# A nanobody against a PemK/MazF toxin

Our target was a PemK/MazF family toxin from a type II toxin-antitoxin system of Faecalibacterium prausnitzii. The site combined a loop, the adjoining strand and a broad helical surface near the C-terminus.

Target sequence: MNGCFHRGEIYHILPEDNETGSEQYSGRPAIIVSNEANNKFAPTLEVVYLTTKPKKALPTHVSIEAARFRSIALCEQVHTVAKTRVGDYIDKLSKYEVEDVDAAIVISLGLENALAAARK

Starting nanobody: QVQLAESGGGLVQAGGSLRLSCAASGRTSSLYTMGWFRQAPGKERDFVAGIFVSTGFTYYADSVKGRFTITRDNYKNTLYLQMDSLKPEDTAVYYCKGLHLSADGDYLESVWGQGTLVTVSS

Folding the sequences together gives this model.
Amino acid sequence: MNGCFHRGEIYHILPEDNETGSEQYSGRPAIIVSNEANNKFAPTLEVVYLTTKPKKALPTHVSIEAARFRSIALCEQVHTVAKTRVGDYIDKLSKYEVEDVDAAIVISLGLENALAAARK
Amino acid sequence: QVQLAESGGGLVQAGGSLRLSCAASGRTSSLYTMGWFRQAPGKERDFVAGIFVSTGFTYYADSVKGRFTITRDNYKNTLYLQMDSLKPEDTAVYYCKGLHLSADGDYLESVWGQGTLVTVSS
């Protein structure tokens, strides 16, 4: 029952076990971007972190409103995290926000041309 | 600033066809993707079809594959949705959406048209 994770859901991701202190309460908000088979069966997830203050402008940064505060998804930084680091559920992306994040991931991984070529 | 304006909605019988248009104006070079969403009463906006501006790669919701075709005229900055074999469940307000670089250049965000109503009668 626990551990039903779905693409587009936003959770806090807790720091590693030996990185305690002030960070253990807050965690970092992240969007689950791994596919549904991975989310069900694997011990890890692929996530994209949210921030309110990105350090630089990139076309792979996407504006997200789902977490009640305006946040930026850092779609160029896909991370693998253990399910044991997943903290509280925060919210989930709207359907259009999922589409925006998906587009930014395609751009970040350089897949635009590969997808276009595969159609011929 | 990017502005989007839809047209082409209307009333059509099941099995019929419609073509929607979305004219883009303003900073259209800032667009990375364009697409169509639709919203039935009491529901959130659902994805219909999208296109990557740079490559022309198109993608569709499963419910419309084979019936709907998205195209874009790069010269006119106009997005089209050809809707064939329409069903009553296609009834919705259809919105044009663009994913564009924000005015200050810091991130991508969505911009929306005002919507155009499509009603499919049985």
């Amino acid at each position: 029952m626990n551990g039903c994770f779905h693409r587009g859901e936003i959770y806090h991701i807790l720091p590693e076990d030996n990185e305690t202190g002030s960070e253990q309460y807050s965690g970092r908000p992240a969007i689950i971007v791994s596919n549904e088979a991975n989310n069900k069966f694997a011990p890890t997830l692929e996530v994209v972190y949210l921030t309110t203050k990105p350090k630089k402008a990139l076309p792979t940064h996407v504006s997200i409103e789902a977490a009640r505060f305006r946040s930026i998804a850092l779609c160029e930084q896909v991370h693998t995290v253990a399910k044991t680091r997943v903290g509280d559920y925060i919210d989930k992306l709207s359907k259009y926000e999922v589409e925006d994040v998906d587009a930014a991931i395609v751009i970040s991984l350089g897949l635009e041309n590969a997808l276009a070529a595969a159609r011929k | 600033q990017v502005q989007l304006a839809e047209s082409g909605g209307g009333l059509v019988q099941a099995g019929g066809s419609l073509r929607l248009s979305c004219a883009a104006s303003g900073r259209t070079s800032s667009l990375y993707t364009m697409g169509w969403f639709r919203q039935a009463p009491g529901k959130e906006r659902d994805f219909v079809a999208g296109i990557f501006v740079s490559t022309g790669f198109t993608y569709y919701a499963d419910s419309v594959k084979g019936r709907f075709t998205i195209t874009r005229d790069n010269y006119k900055n106009t997005l089209y949705l050809q809707m064939d074999s329409l069903k009553p469940e296609d009834t919705a307000v259809y919105y044009c959406k663009g994913l564009h670089l924000s005015a200050d250049g810091d991130y991508l965000e969505s911009v929306w048209g005002q919507g155009t109503l499509v009603t499919v009668s049985s």

Every structure here, and every gain, loss or tie, was computed rather than measured. Numbering is sequential along each chain, with no antibody scheme, and replacements always refer to the binder.

## The target's loop and strand

We began in CDR3 with L to Y at position 108, where leucine lay against target P59 and made backbone hydrogen bonds with H61 and S63. This design was predicted to underperform the start. Tyrosine kept those contacts and reached target L58, so they don't explain the loss.

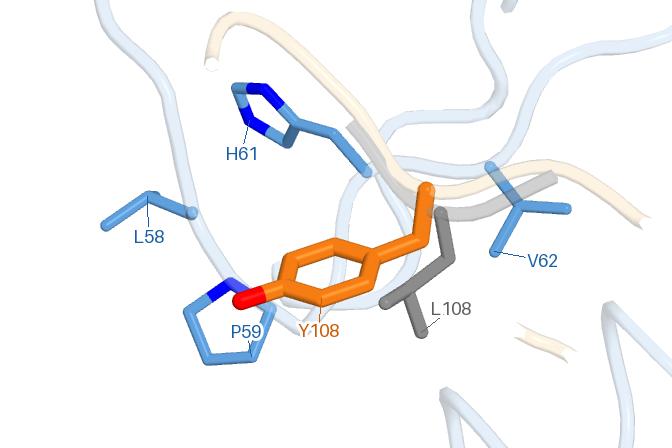
L to Y at position 108 near target L58, P59 and H61, with the old side chain gray, the new one orange and target residues blue. Throughout, dashed lines are the polar contacts of just the one model drawn; some don't hold up in repeat predictions, and the text doesn't count them.

Next came Y to K at position 59 and Y to F at position 107. In CDR2, Y59 had hydrogen-bonded to target E99; in CDR3, Y107 had rested on target H61, S63 and I72 and hydrogen-bonded to R70. Predicted binding fell sharply, and the binder could not be placed reliably. Both hydroxyls were gone, and either might have mattered.

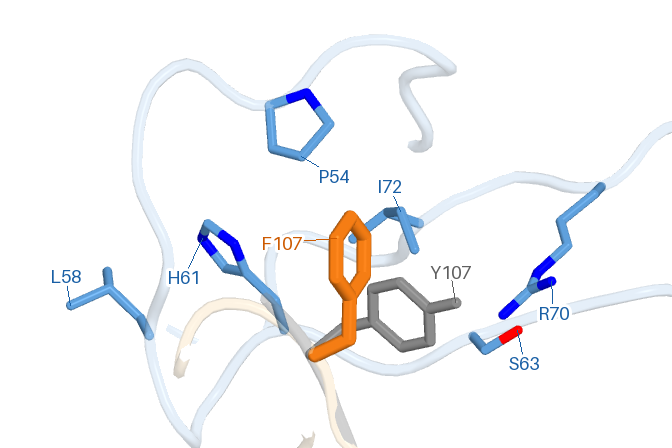
Y to F at position 107, laid onto the earlier pose, near target H61, S63, R70 and I72.

## The helical face

Then we had F to L at position 52, a CDR2 ring nestled against target A103, V106 and E112. The variant was expected to be far less able to bind, and its position was uncertain. Leucine probably covered this largely nonpolar patch less well than a flat ring.

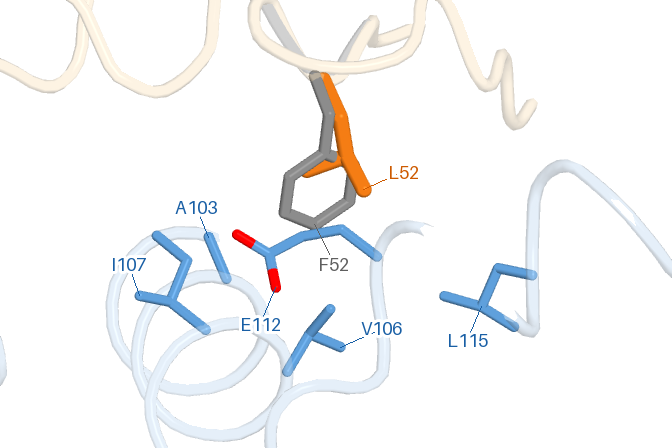
F to L at position 52 near target A103, V106 and E112.

In CDR1 came T to P at position 33, where threonine only grazed target E99 and A103. In the prediction, this binder fell far behind the start, with no dependable pose. Such light contacts explain little; proline may have distorted the backbone.

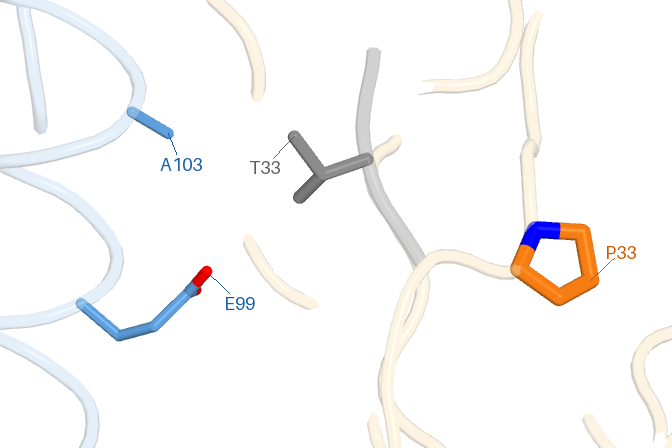
T to P at position 33, laid onto the earlier pose, near target E99 and A103.

F to L at position 52 returned with D to I at position 106, a CDR3 residue touching target A57. Modelled binding was greatly reduced, with no clear placement. The leucine had done as much alone, so we learned little about isoleucine.

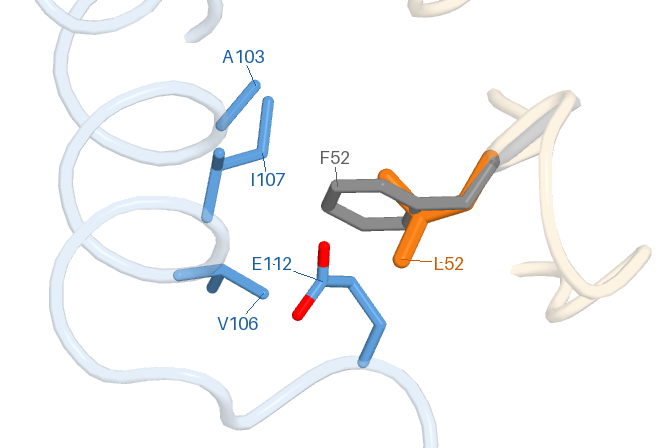
F to L at position 52 beside target A103, V106, I107 and E112.

Y to F at position 59 removed just the hydroxyl that bonded to target E99. This variant was predicted to be much less able to bind, and its pose was unreliable. Since the ring remained, the hydrogen bond was probably important.

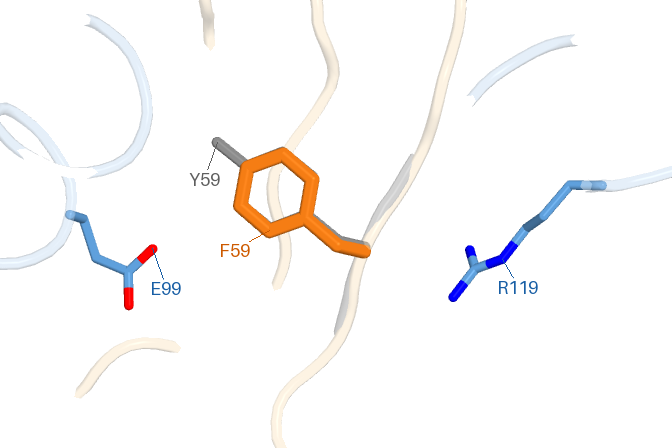
Y to F at position 59 near target E99 and R119.

## CDR2 and CDR3 across the site

The next design combined S to Q at position 54, F to Y at position 57, D to N at position 106 and S to R at position 110. On the target, S54 had hydrogen-bonded to E112, F57 had lain across L115, A116 and R119, and D106 had touched A57. Binder S110 had met target Y96 and hydrogen-bonded to D100.

This binder was predicted to outperform the start and became the best design so far. Its R110 stayed against target Y96, formed a salt bridge with D100 and bonded to the S63 backbone. Binder N106 added a backbone hydrogen bond with target L58, Y57 kept the old ring's neighbours, and Q54 only brushed target E112. A positive charge plausibly suited the acidic surface, but no replacement was isolated.

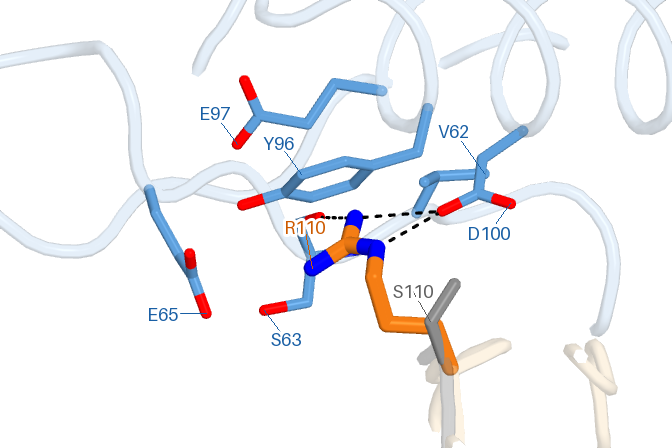
S to R at position 110 near target S63, Y96 and D100.

On that design came Y to E at position 57, L to V at position 101, Y to E at position 107 and R to L at position 110. The tyrosines had covered target L115 to R119 and the H61 strand, while L101 had touched target P59 and R110 had paired with D100. Computed binding dropped steeply, leaving no trustworthy pose. Losing the rings or the positive charge could each have been responsible.

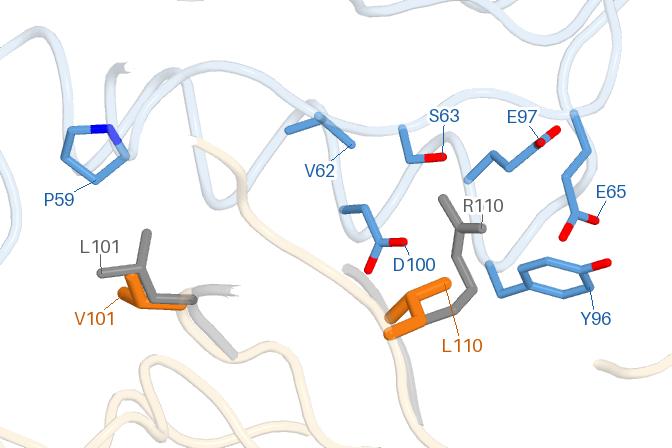
R to L at position 110 and L to V at position 101, laid onto the earlier pose, near target P59, Y96 and D100.

Another design joined F to L at position 52, Q to S at position 54, T to P at position 58 and N to T at position 106. On the target, F52 had covered the A103 patch, Q54 had skimmed E112, T58 had hydrogen-bonded to R119, and N106 had bonded to the L58 backbone.

The variant was expected to be less able to bind than the best design so far. Its L52 held target E112 but lost A103 and V106, supporting our reading of the ring. Binder S54 still skimmed, while P58 and T106 kept contact without the hydrogen bonds, so the cost may have been shared.

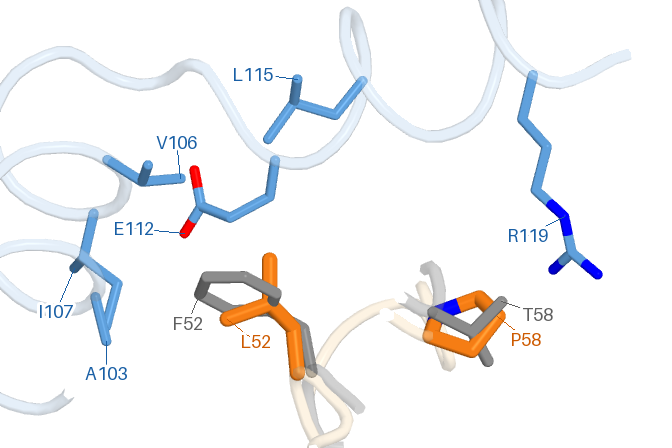
F to L at position 52 and T to P at position 58 near target A103, V106, E112 and R119.

## Individual loop positions

In CDR2 came T to G at position 55, where threonine pressed against target E112 and N113. The binder bearing glycine was predicted to outperform the best design so far, and took its place. Glycine only brushed target N113 and A116, but binder Q54 now settled against E112. Removing the side chain may have given the loop room to fit.

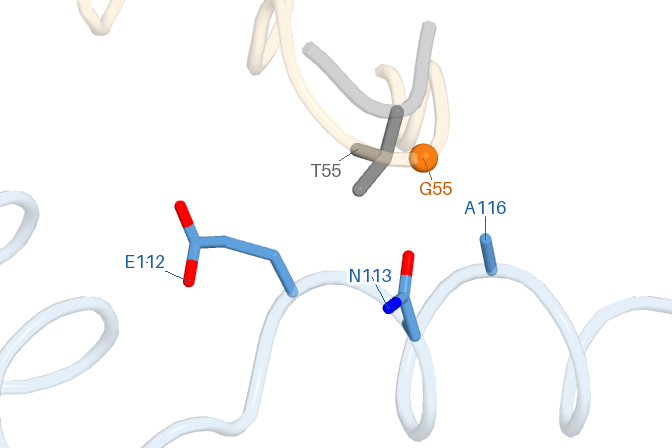
T to G at position 55 near target E112, N113 and A116.

Y to T at position 59 shortened the residue that lay against and bonded to target E99. Predicted binding was reduced. Threonine made no lasting target contact, so its hydroxyl apparently could not reach.

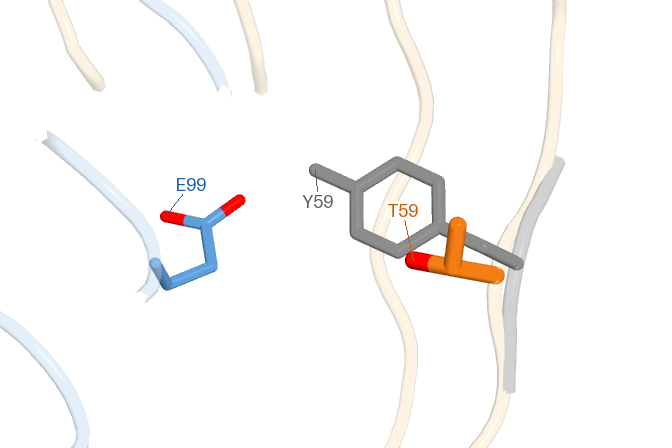
Y to T at position 59 near target E99.

With S to N at position 102, we came to a CDR3 residue without persistent target contact. This variant was expected to be about as able to bind, and was not kept. Asparagine also stayed clear of the target, which likely explained the tie.

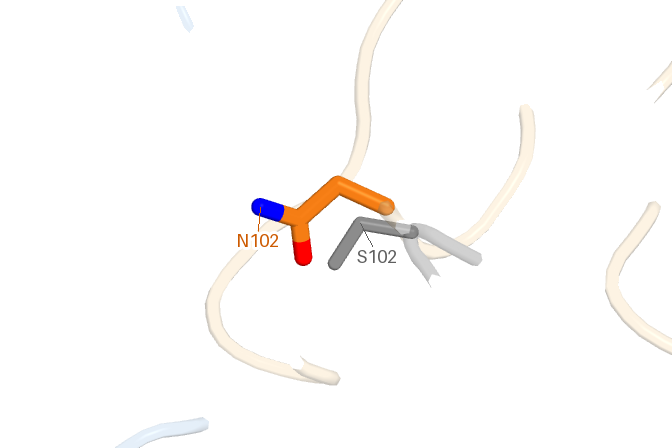
S to N at position 102, with no target residue close enough to draw.

## CDR1 and its neighbours

One design brought together Y to F at position 32, F to K at position 52, K to I at position 97 and G to R at position 105. On the target, Y32 had touched I107, F52 had covered the nonpolar patch, and G105 had grazed A57. Binder K97 had met target Y96 and formed salt bridges with E99 and D100.

This binder was predicted to fall far short of the best design so far, and had no credible placement. Putting charge on the nonpolar patch and removing it from beside the acids were both plausible causes.

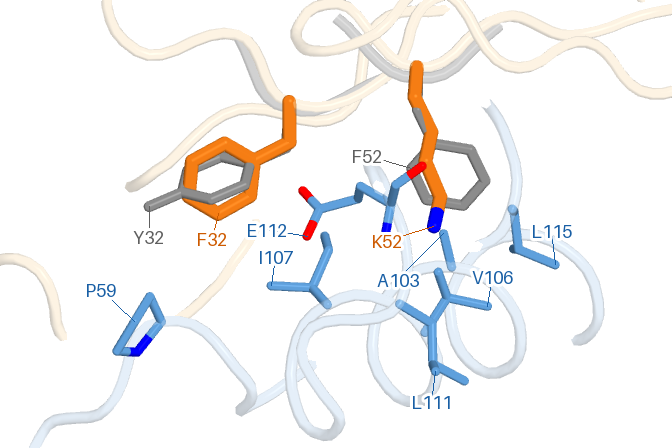
F to K at position 52 and Y to F at position 32, laid onto the earlier pose, near target A103, V106 and I107.

Then came Y to L at position 32, F to L at position 52, N to T at position 106 and R to S at position 110. The old residues had met target I107, the A103 patch, A57 and L58, and the acids E65 and D100, respectively. Modelled binding fell heavily, and the pose was unresolved. Leucine at 52 was already suspect, and losing the arginine's salt bridges may have added to the cost.

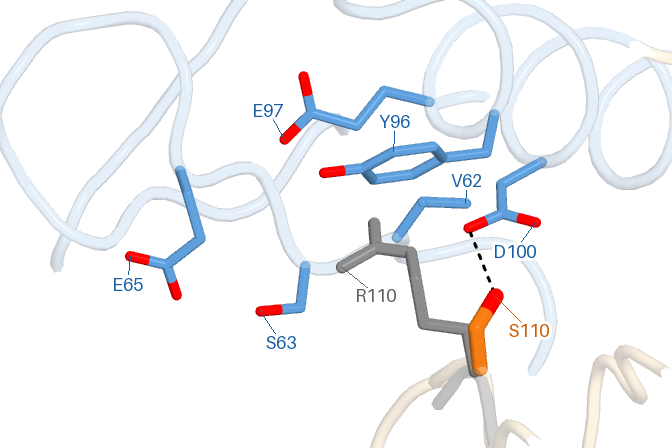
R to S at position 110 near target E65, Y96 and D100.

We next had Y to K at position 32 and L to V at position 101, whose old side chains touched target I107 and P59, respectively. The variant was predicted to be better able to bind and became the best design so far. Both contacts survived, binder L108 gained target A104, and binder R110 lost its bond to the S63 backbone. CDR3 may have settled differently, but the contacts did not clearly explain the gain or credit either replacement.

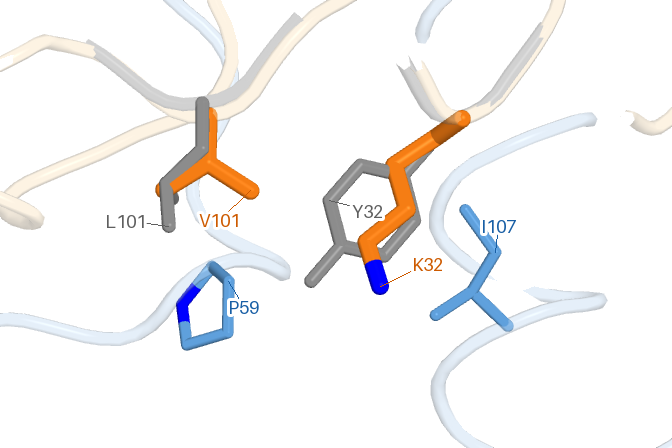
Y to K at position 32 and L to V at position 101 near target I107 and P59.

## The CDR2 turn

G to L at position 55 put a side chain where glycine had skimmed target N113 and A116. This binder was predicted to underperform the best design so far. Leucine lay against target E112 and N113, as threonine had, and binder Q54 lost its hold on E112, although R110 regained the S63 backbone bond. Bulk here probably crowded the loop.

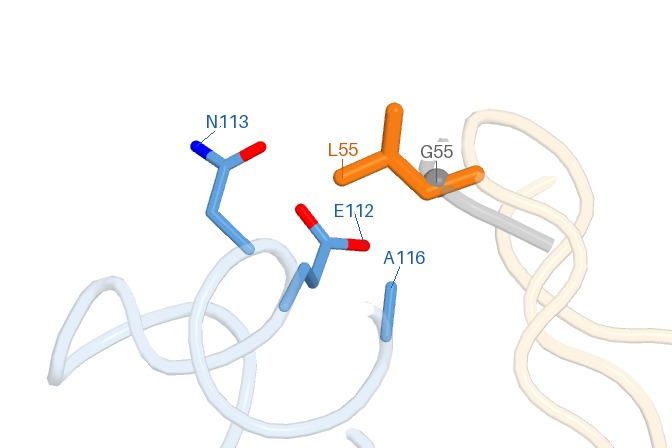
G to L at position 55 near target E112, N113 and A116.

## The whole interface

The best design overall carried K32, Q54, G55, Y57, V101, N106 and R110. It was predicted to bind far better than the start, with a confidently modelled interface.

Final sequence: QVQLAESGGGLVQAGGSLRLSCAASGRTSSLKTMGWFRQAPGKERDFVAGIFVQGGYTYYADSVKGRFTITRDNYKNTLYLQMDSLKPEDTAVYYCKGLHVSADGNYLERVWGQGTLVTVSS

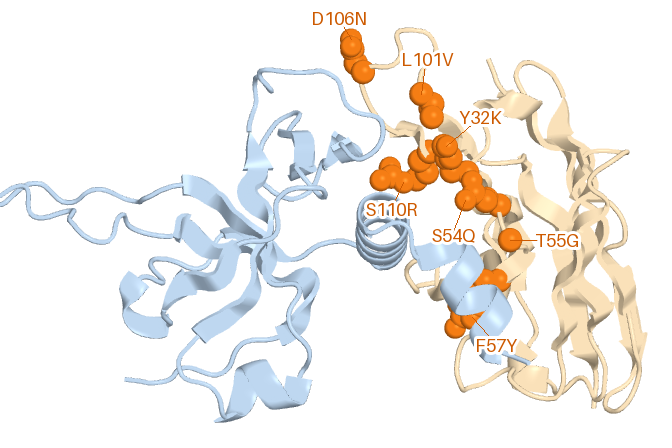
The final complex, with the target pale blue, the binder pale orange and side chains that differ from the start as orange spheres.

So what did this target want? The predictions favored phenylalanine at binder position 52 over target A103 and V106, tyrosine at 59 reaching target E99, and glycine at 55. They preferred leucine to tyrosine at 108, beside target P59 and the strand.

With support only from combined replacements, they also favored positive side chains at binder positions 97 and 110 facing target E99 and D100, rings at 57 and 107, and threonine at 58 bonding to target R119. Untested framework residues completed the interface, with binder F37, F47 and W112 around target Y96 and E99, and binder E44 and D46 pairing with target K95.

The predictions argued against proline at 33, bulk at 55, and giving up either the ring at 52 or the tyrosine at 59.